The target was a PemK-like protein from Bifidobacterium bifidum.

Target sequence: MAAIVIQADDDGGVAVKLTSNPTWHGAGDVQLPEYEHAGLTHLTTARCAQLVRFRRSDLQGFAGRLSRNDAIRVANAVGEVKPEEQVWL

Starting antibody Fv, numbered sequentially along each chain: VH: EVKLLESGPGLVQPSQTLSLTCTVSGFSLTKTYVSWVRQPPGKGLEWIAAIEKDGTKDYNSALKSRLSINRDTSKSQVFLKMNSLQTEDTAIYFCTRHSGKTSIYYWGPGTMVTVSS VL: DIQMTQSPPSLSASLGDKVTITCQASQDVFILLAWYQQKPGKAPRQLIRYVSLESLGTPSRFSGSGSGRDFSFSISNVASEDIASYYCLQSYGLPTFGAGTKLEIK

Modelled complex:
Amino acid sequence: MAAIVIQADDDGGVAVKLTSNPTWHGAGDVQLPEYEHAGLTHLTTARCAQLVRFRRSDLQGFAGRLSRNDAIRVANAVGEVKPEEQVWL
Amino acid sequence: EVKLLESGPGLVQPSQTLSLTCTVSGFSLTKTYVSWVRQPPGKGLEWIAAIEKDGTKDYNSALKSRLSINRDTSKSQVFLKMNSLQTEDTAIYFCTRHSGKTSIYYWGPGTMVTVSS
Amino acid sequence: DIQMTQSPPSLSASLGDKVTITCQASQDVFILLAWYQQKPGKAPRQLIRYVSLESLGTPSRFSGSGSGRDFSFSISNVASEDIASYYCLQSYGLPTFGAGTKLEIK
């Protein structure tokens, strides 16, 4: 599963899910127009209401960093998600 | 191995200034947050101040006018000063290091400060 | 500033009980909520962070849940070594602890 890390510490953190499915328009969804900057090959949506907790031992690899503009888009979307809209995967 | 060790005067008089030192090892002060947390005897924990990776200083709003936090990164030390001490400032003072941005995780053993005439 | 209202202030439990402690924030703190255990005469130890992620070495009988403003911490199968005070901490704003819950064993 591809994800964007939004909180990290020495042993784990929290991430939001990514999707390349163009039909998703749910709460907290934000498209990443600069996806190639992060090393992604398709137009990608960050699903900022879909949270996953991880331990560092769960990580499989690193694709890249978001552009500044896409990072701002994700941060804003995360901040606008209401608690009742959050889903833990 | 991450270690933090507080040192301070033990006993001080009201109206005086408290000076505390936290000596750290196993990490660089420029790569993590260090905080001070205090606990009056028999009471709960109170976060009081932090110094961020870039040197930005954060203070508990109720105590801000009396607090100063500083560091010497070359000596691996963080300093806390508190002016105009009162008896309710009697507490164990802990130095803490964060894991990541938000997680207070590593704690020193604490140093007792008694404010009494 | 964000205030944390923790209850109850004290608890008395029998060995093997399940106990639950709650914290309510004065505003939404997102997922930036942690739980700490402090045994008498010792520094606190983090048990749970990000609402429900166990910190390293946390026994599985400790759990956390909640979202937004309302959070819970539970101990299943309470043991004698669980005699301690427990604190929530929010880190969304300037850090603030709950007032604490003292757990005693009957």

All structures and changes in binding described here were predicted by computation, and none was measured.

Round 1 tested light S52K in CDR-L2, where the serine formed a hydrogen bond with target R53. The edit was predicted to weaken binding greatly relative to the starting design, which remained the parent, meaning the best design so far. The variant could not be placed reliably on the target. Lysine cannot accept a hydrogen bond from arginine as a serine hydroxyl can, so loss of that bond was a likely cause, perhaps compounded by repulsion between the positive charges.

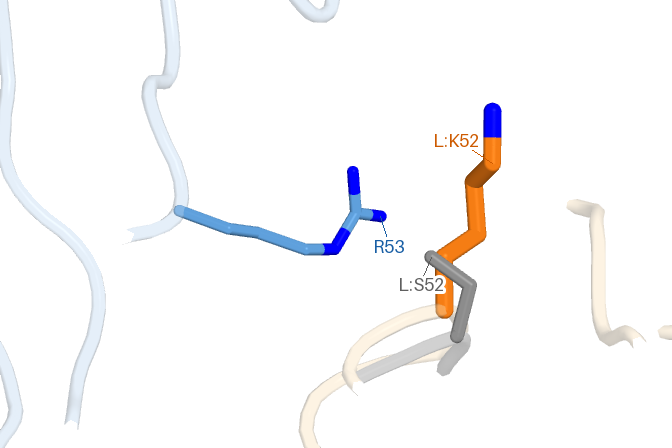
Light S52K beside target R53, with the old side chain in gray, the new one in orange and the target in blue. Each close-up shows one of several predicted models, with close polar atoms joined by dashes; the text goes by what most predictions agree on, which may be fewer bonds.

In round 2, heavy S99G removed a CDR-H3 side chain that rested against target D10, at a position that hydrogen-bonded to both the backbone and the side chain of that aspartate. The calculation disfavored the edit. Glycine made only a backbone-to-backbone hydrogen bond with D10, and light Y50 lost its packing against target D9. The small polar side chain of serine probably helped to hold this acidic target loop in place.

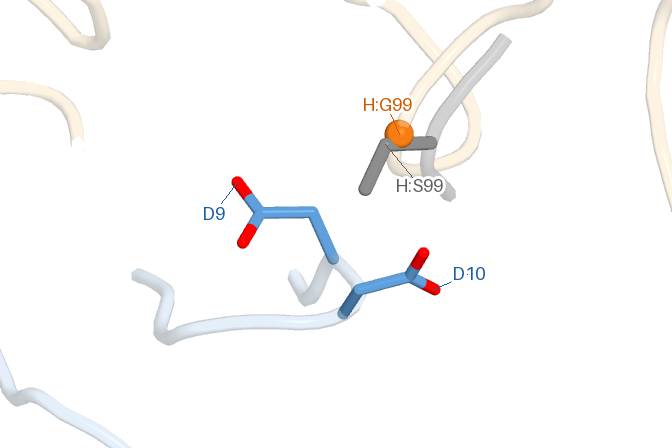
Heavy S99G with target D9 and D10.

Round 3 introduced light I31A in CDR-L1, shortening an isoleucine that lay against target V14 and W88. By the model, this variant was far less likely to bind than the parent. No dependable arrangement of the complex emerged. The methyl group of alanine was presumably too short to cover the nonpolar surface offered by the valine and the tryptophan.

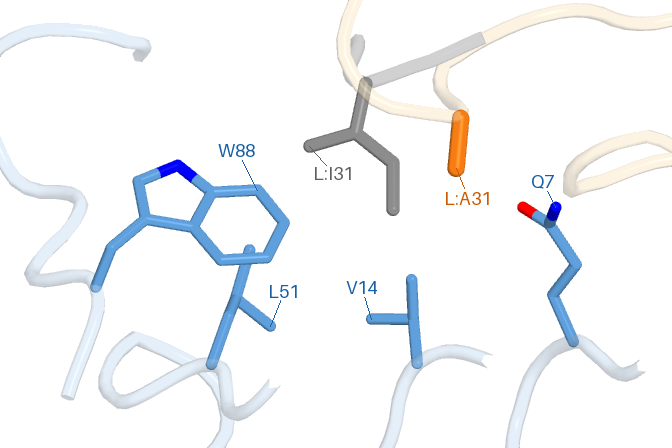
Light I31A with target Q7, V14, L51 and W88.

Heavy Y106G, in round 4, replaced a CDR-H3 tyrosine that was hydrogen-bonded to target D10. The modelled interface deteriorated sharply, and the new contacts could not be assigned. Glycine lacks both the hydroxyl and the ring that carried it to the aspartate, and it may also have loosened the loop. This edit could not separate those effects.

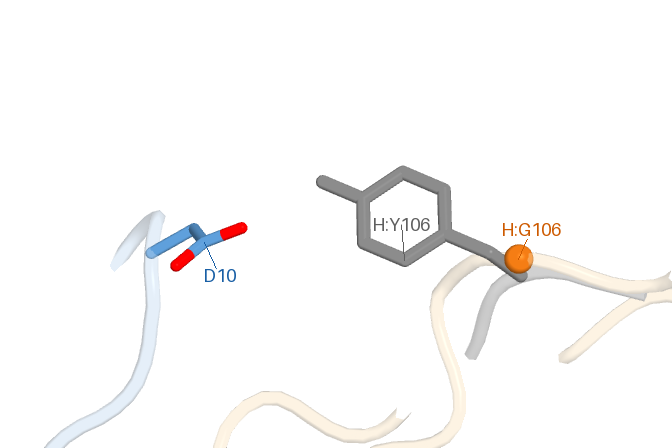
Heavy Y106G, overlaid on the parent's pose, with target D10.

Round 5 tested heavy S99R, putting a long cationic side chain in place of the serine bonded to target D10. The edit was strongly disfavored by the calculation, which found no trustworthy binding mode. Although arginine complements an acidic loop in charge, it probably could not reproduce the short-range hydrogen bonding of serine in the space available. Heavy R97 also already supplied a salt bridge to D10.

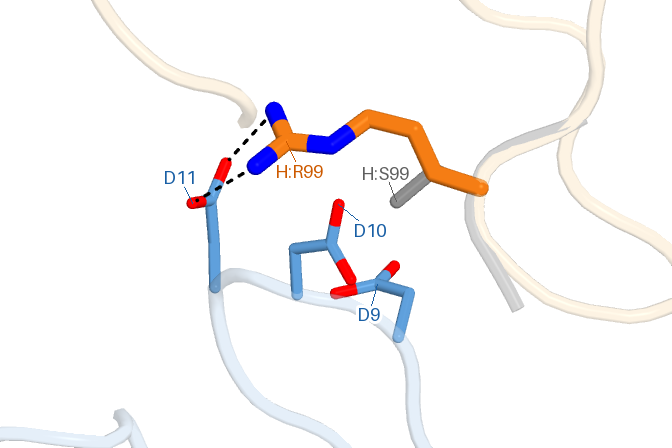
Heavy S99R with target D9, D10 and D11.

In round 6 the edit was light L53T, at a CDR-L2 leucine that leaned on target R53 and R55. Binding was predicted to weaken substantially. The position of the variant on the target was uncertain. Arginine side chains offer methylene groups and flat faces for packing, and the shorter, more polar threonine probably covered these less well than leucine.

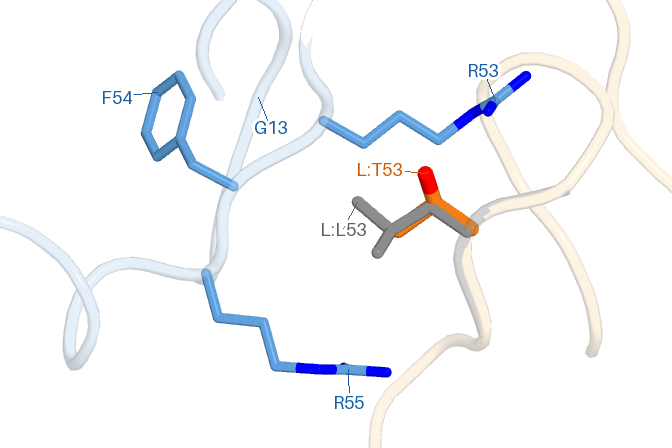
Light L53T, superimposed on the parent's pose, with target G13, R53, F54 and R55.

Round 7 introduced light S52E, exchanging the serine hydrogen-bonded to target R53 for an acidic residue. The model rated the variant much less likely to bind. It gave no credible complex in which to assess a salt bridge with R53. Because lysine and glutamate had both fared poorly here, the sign of the charge could not be the whole explanation, and the position seemed to suit a compact, neutral hydrogen-bonding group.

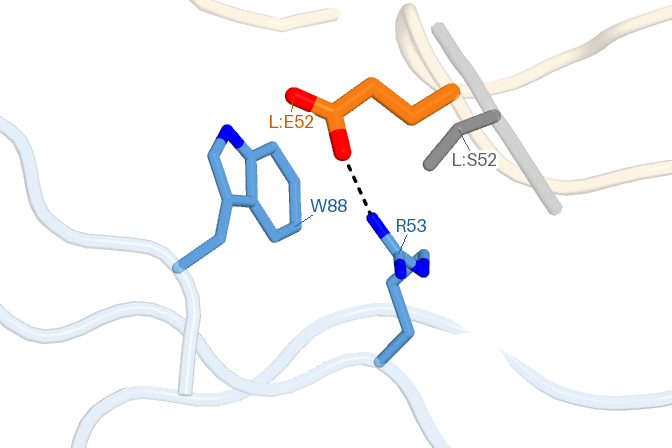
Light S52E with target R53 and W88.

Light L32T followed in round 8, at a CDR-L1 leucine in contact with target Q7. Predicted binding was essentially unchanged, and the parent was retained. Threonine only grazed Q7, which suggested that close packing by this leucine contributed little. The same substitution had been costly at light position 53, so its effect evidently depended on the surroundings.

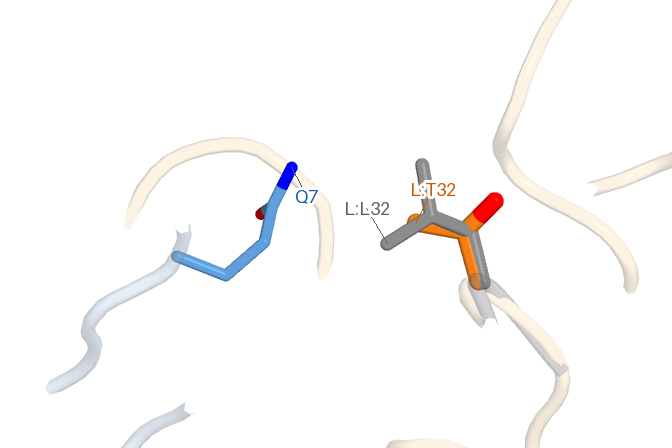
Light L32T with target Q7.

Round 9 tested heavy S99L, placing a nonpolar side chain where serine had hydrogen-bonded to target D10. The modelled interface deteriorated severely, leaving no well-defined pose. The leucine side chain cannot form hydrogen bonds, and its branched bulk may have crowded the loop or shielded a carboxylate from water without offering it a partner.

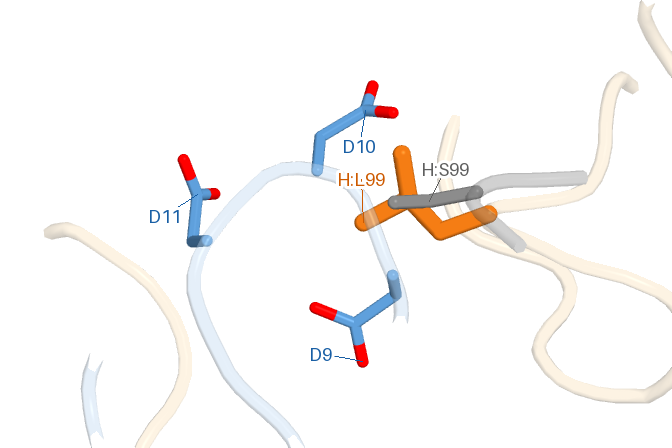
Heavy S99L, laid onto the parent's pose, with target D9, D10 and D11.

In round 10, light I31E put a carboxylate in place of the isoleucine nestled against target V14 and W88. The calculation heavily disfavored it and did not settle on a bound structure. Burying a charge against these nonpolar residues would be expected to be costly. Taken with the alanine result, this pointed to a need for both bulk and hydrophobic character at light position 31.

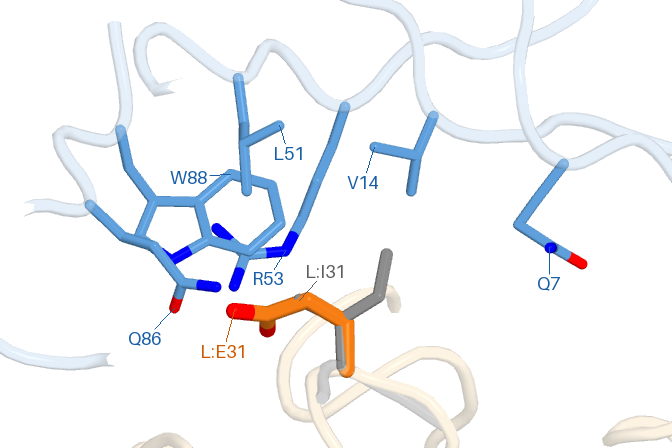
Light I31E, overlaid on the parent's pose, with target Q7, V14, L51, R53, Q86 and W88.

Round 11 examined light Y50S in CDR-L2. The tyrosine spread across target Q7, D9, G13 and V14, hydrogen-bonded to D9, and used its backbone to bond with target R53. A large weakening of binding was predicted, with no reliable placement of the variant. Serine kept a hydroxyl, but probably could neither reach D9 nor fill the space left by the aromatic ring.

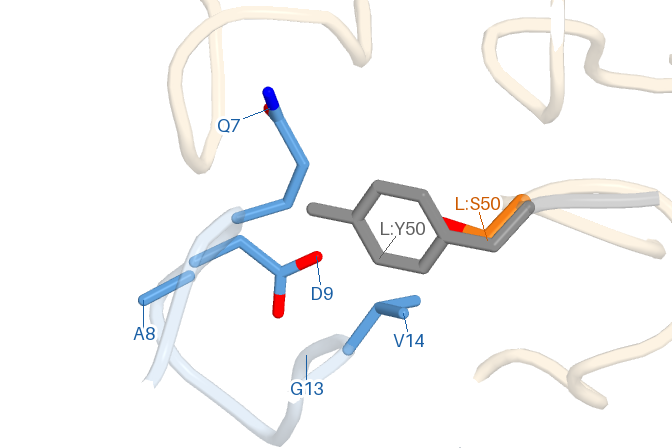
Light Y50S, superimposed on the parent's pose, with target Q7, A8, D9, G13 and V14.

Round 12 tested light D28G, at a CDR-L1 aspartate that only brushed target P83. The edit was predicted to strengthen binding, and this variant became the parent. Glycine itself made no persistent contact with the target. Elsewhere, heavy T102 gained a hydrogen bond to target Q7, while heavy S99 lost its packing against target D10. Greater backbone freedom, or removal of a negative charge, may have let the antibody settle slightly differently, but the contacts at the edited position did not explain the gain.

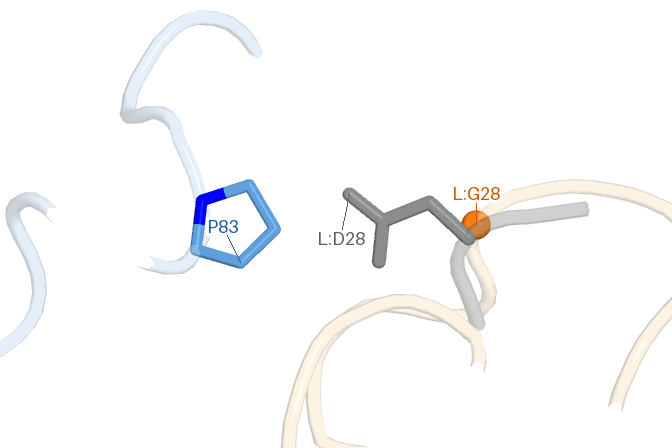
Light D28G with target P83.

In round 13, heavy H98F was added to the parent carrying light D28G. This CDR-H3 histidine had no lasting contact with the target. The variant was less likely to bind, by the model, and the edit was dropped. Phenylalanine did not engage the target either, and the hydrogen bond between heavy T102 and target Q7 disappeared. The effect was probably indirect, with histidine supporting a loop shape that presented T102 to the target.

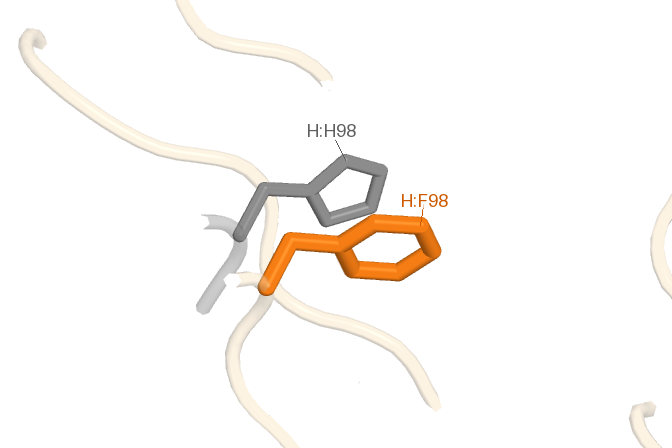
Heavy H98F, with no target residue near enough to be drawn.

Round 14 introduced light L53F, at the leucine that in the current parent lay against target R53. The modelled interface improved, and the edit was carried forward alongside light D28G. Phenylalanine made contact with target G13, R53, F54 and R55. Its broad, flat ring probably covered this stretch of strand more fully than leucine did, and aromatic faces generally pair well with arginine. That reading also fitted the poor result with the smaller, polar threonine.

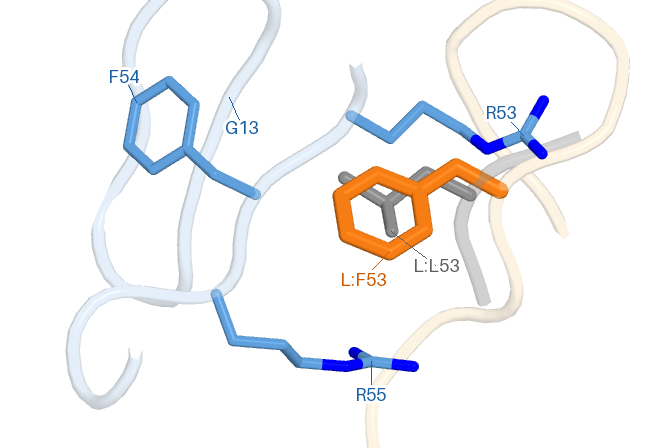
Light L53F with target G13, R53, F54 and R55.

Heavy S99N was tested in round 15. In the new parent, the serine sat against target D10 and hydrogen-bonded to its backbone. The edit was strongly disfavored by the calculation. Asparagine kept that bond and touched both target D9 and D10, but heavy T102 lost its bond to target Q7, heavy Y106 its packing against D10, and light R49 its packing against D9. Even a modestly larger polar residue thus appeared to fit only by disturbing the surrounding contacts.

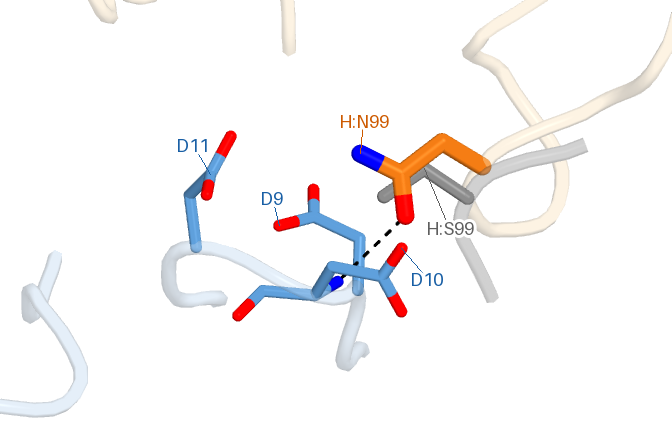
Heavy S99N with target D9, D10 and D11.

Round 16 tested heavy S99K, replacing the same serine at its contact with target D10. Binding was predicted to be far weaker than for the parent. Lysine lay along target D9 and D11 and formed salt bridges with D10 and D11. Light R49 also gained a salt bridge with D11, light F53 reached D11, and light I31 met target Q7. However, the salt bridge from heavy R97 to D10 was lost, as were the hydrogen bonds from heavy Y106 to D10 and from heavy T102 to Q7. The new charge pairs apparently did not compensate for the network they displaced.

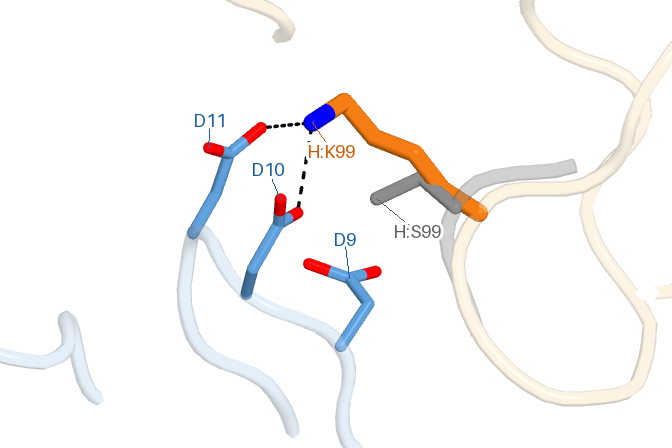
Heavy S99K with target D9, D10 and D11.

In round 17, light S52W put a large aromatic residue in place of the serine hydrogen-bonded to target R53. The modelled interface deteriorated, and the parent was kept. Tryptophan pressed against target V14, L51, R53 and W88 and bonded to R53 through its backbone. Light S67 came into contact with target P83, and light E54 gained a salt bridge with R53 while losing its backbone hydrogen bond to target R55. The added nonpolar packing may explain why tryptophan cost less than the charged residues had, but it seemingly did not repay the loss of the hydroxyl and the rearranged CDR-L2 contacts.

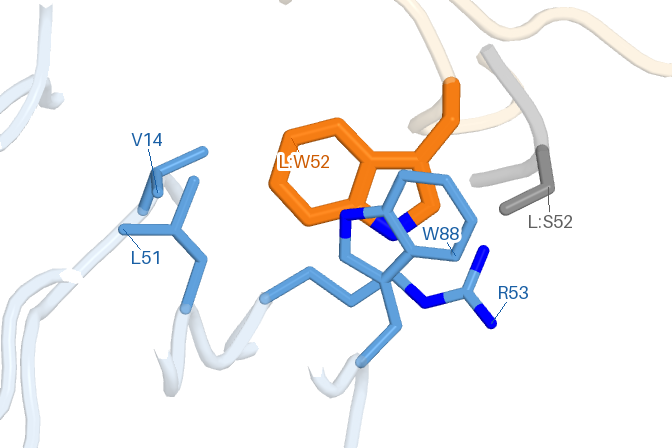
Light S52W with target V14, L51, R53 and W88.

The best design overall was light D28G + light L53F, with the heavy chain unchanged. The calculation favored it over the starting design by a wide margin, although its interface was predicted with only moderate confidence.

Final sequence: VH: EVKLLESGPGLVQPSQTLSLTCTVSGFSLTKTYVSWVRQPPGKGLEWIAAIEKDGTKDYNSALKSRLSINRDTSKSQVFLKMNSLQTEDTAIYFCTRHSGKTSIYYWGPGTMVTVSS VL: DIQMTQSPPSLSASLGDKVTITCQASQGVFILLAWYQQKPGKAPRQLIRYVSFESLGTPSRFSGSGSGRDFSFSISNVASEDIASYYCLQSYGLPTFGAGTKLEIK

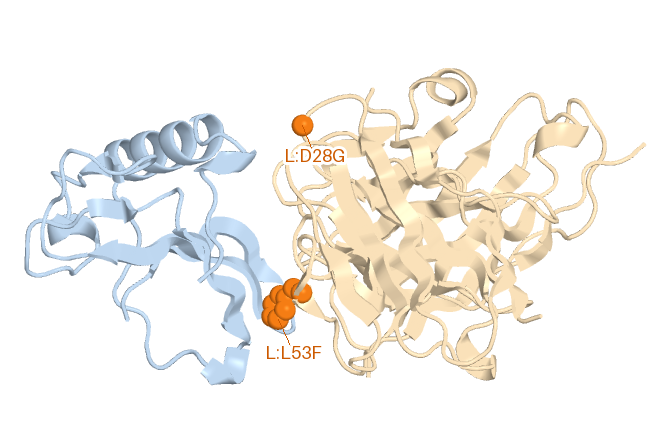
The whole final complex, with the target in pale blue, the antibody in pale orange and the edited positions, light D28G and L53F, marked by orange spheres.

The predictions favored a binder that met the target's acidic D9 and D10 with precisely placed polar groups. Target D10 was held by a salt bridge from heavy R97 and hydrogen bonds from heavy S99 and Y106, while D9 paired with light R49 and Y50. At heavy position 99, serine was preferred to every alternative tried: glycine offered too little, and larger residues fared far worse whether polar, nonpolar or cationic. A hydrogen bond from heavy T102 to target Q7 accompanied the better designs, which had glycine at light position 28 and kept histidine at heavy position 98, although neither residue steadily touched the target.

Along the neighboring target surface, the predictions favored a bulky hydrophobe at light position 31 against V14 and W88, tyrosine at light 50, serine at light 52 for the bond to R53, and an aromatic ring at light 53 over G13 and R53 to R55. Light F30, against target I6 and V78, and light E54, bonded to target R55, also belonged to the interface but were not varied, and light position 32 tolerated threonine. The changes to avoid, by the model, were trimming light I31, Y50 or L53 or heavy Y106, placing charge at light positions 31 or 52, and enlarging either interface serine to gain contacts at the expense of established ones.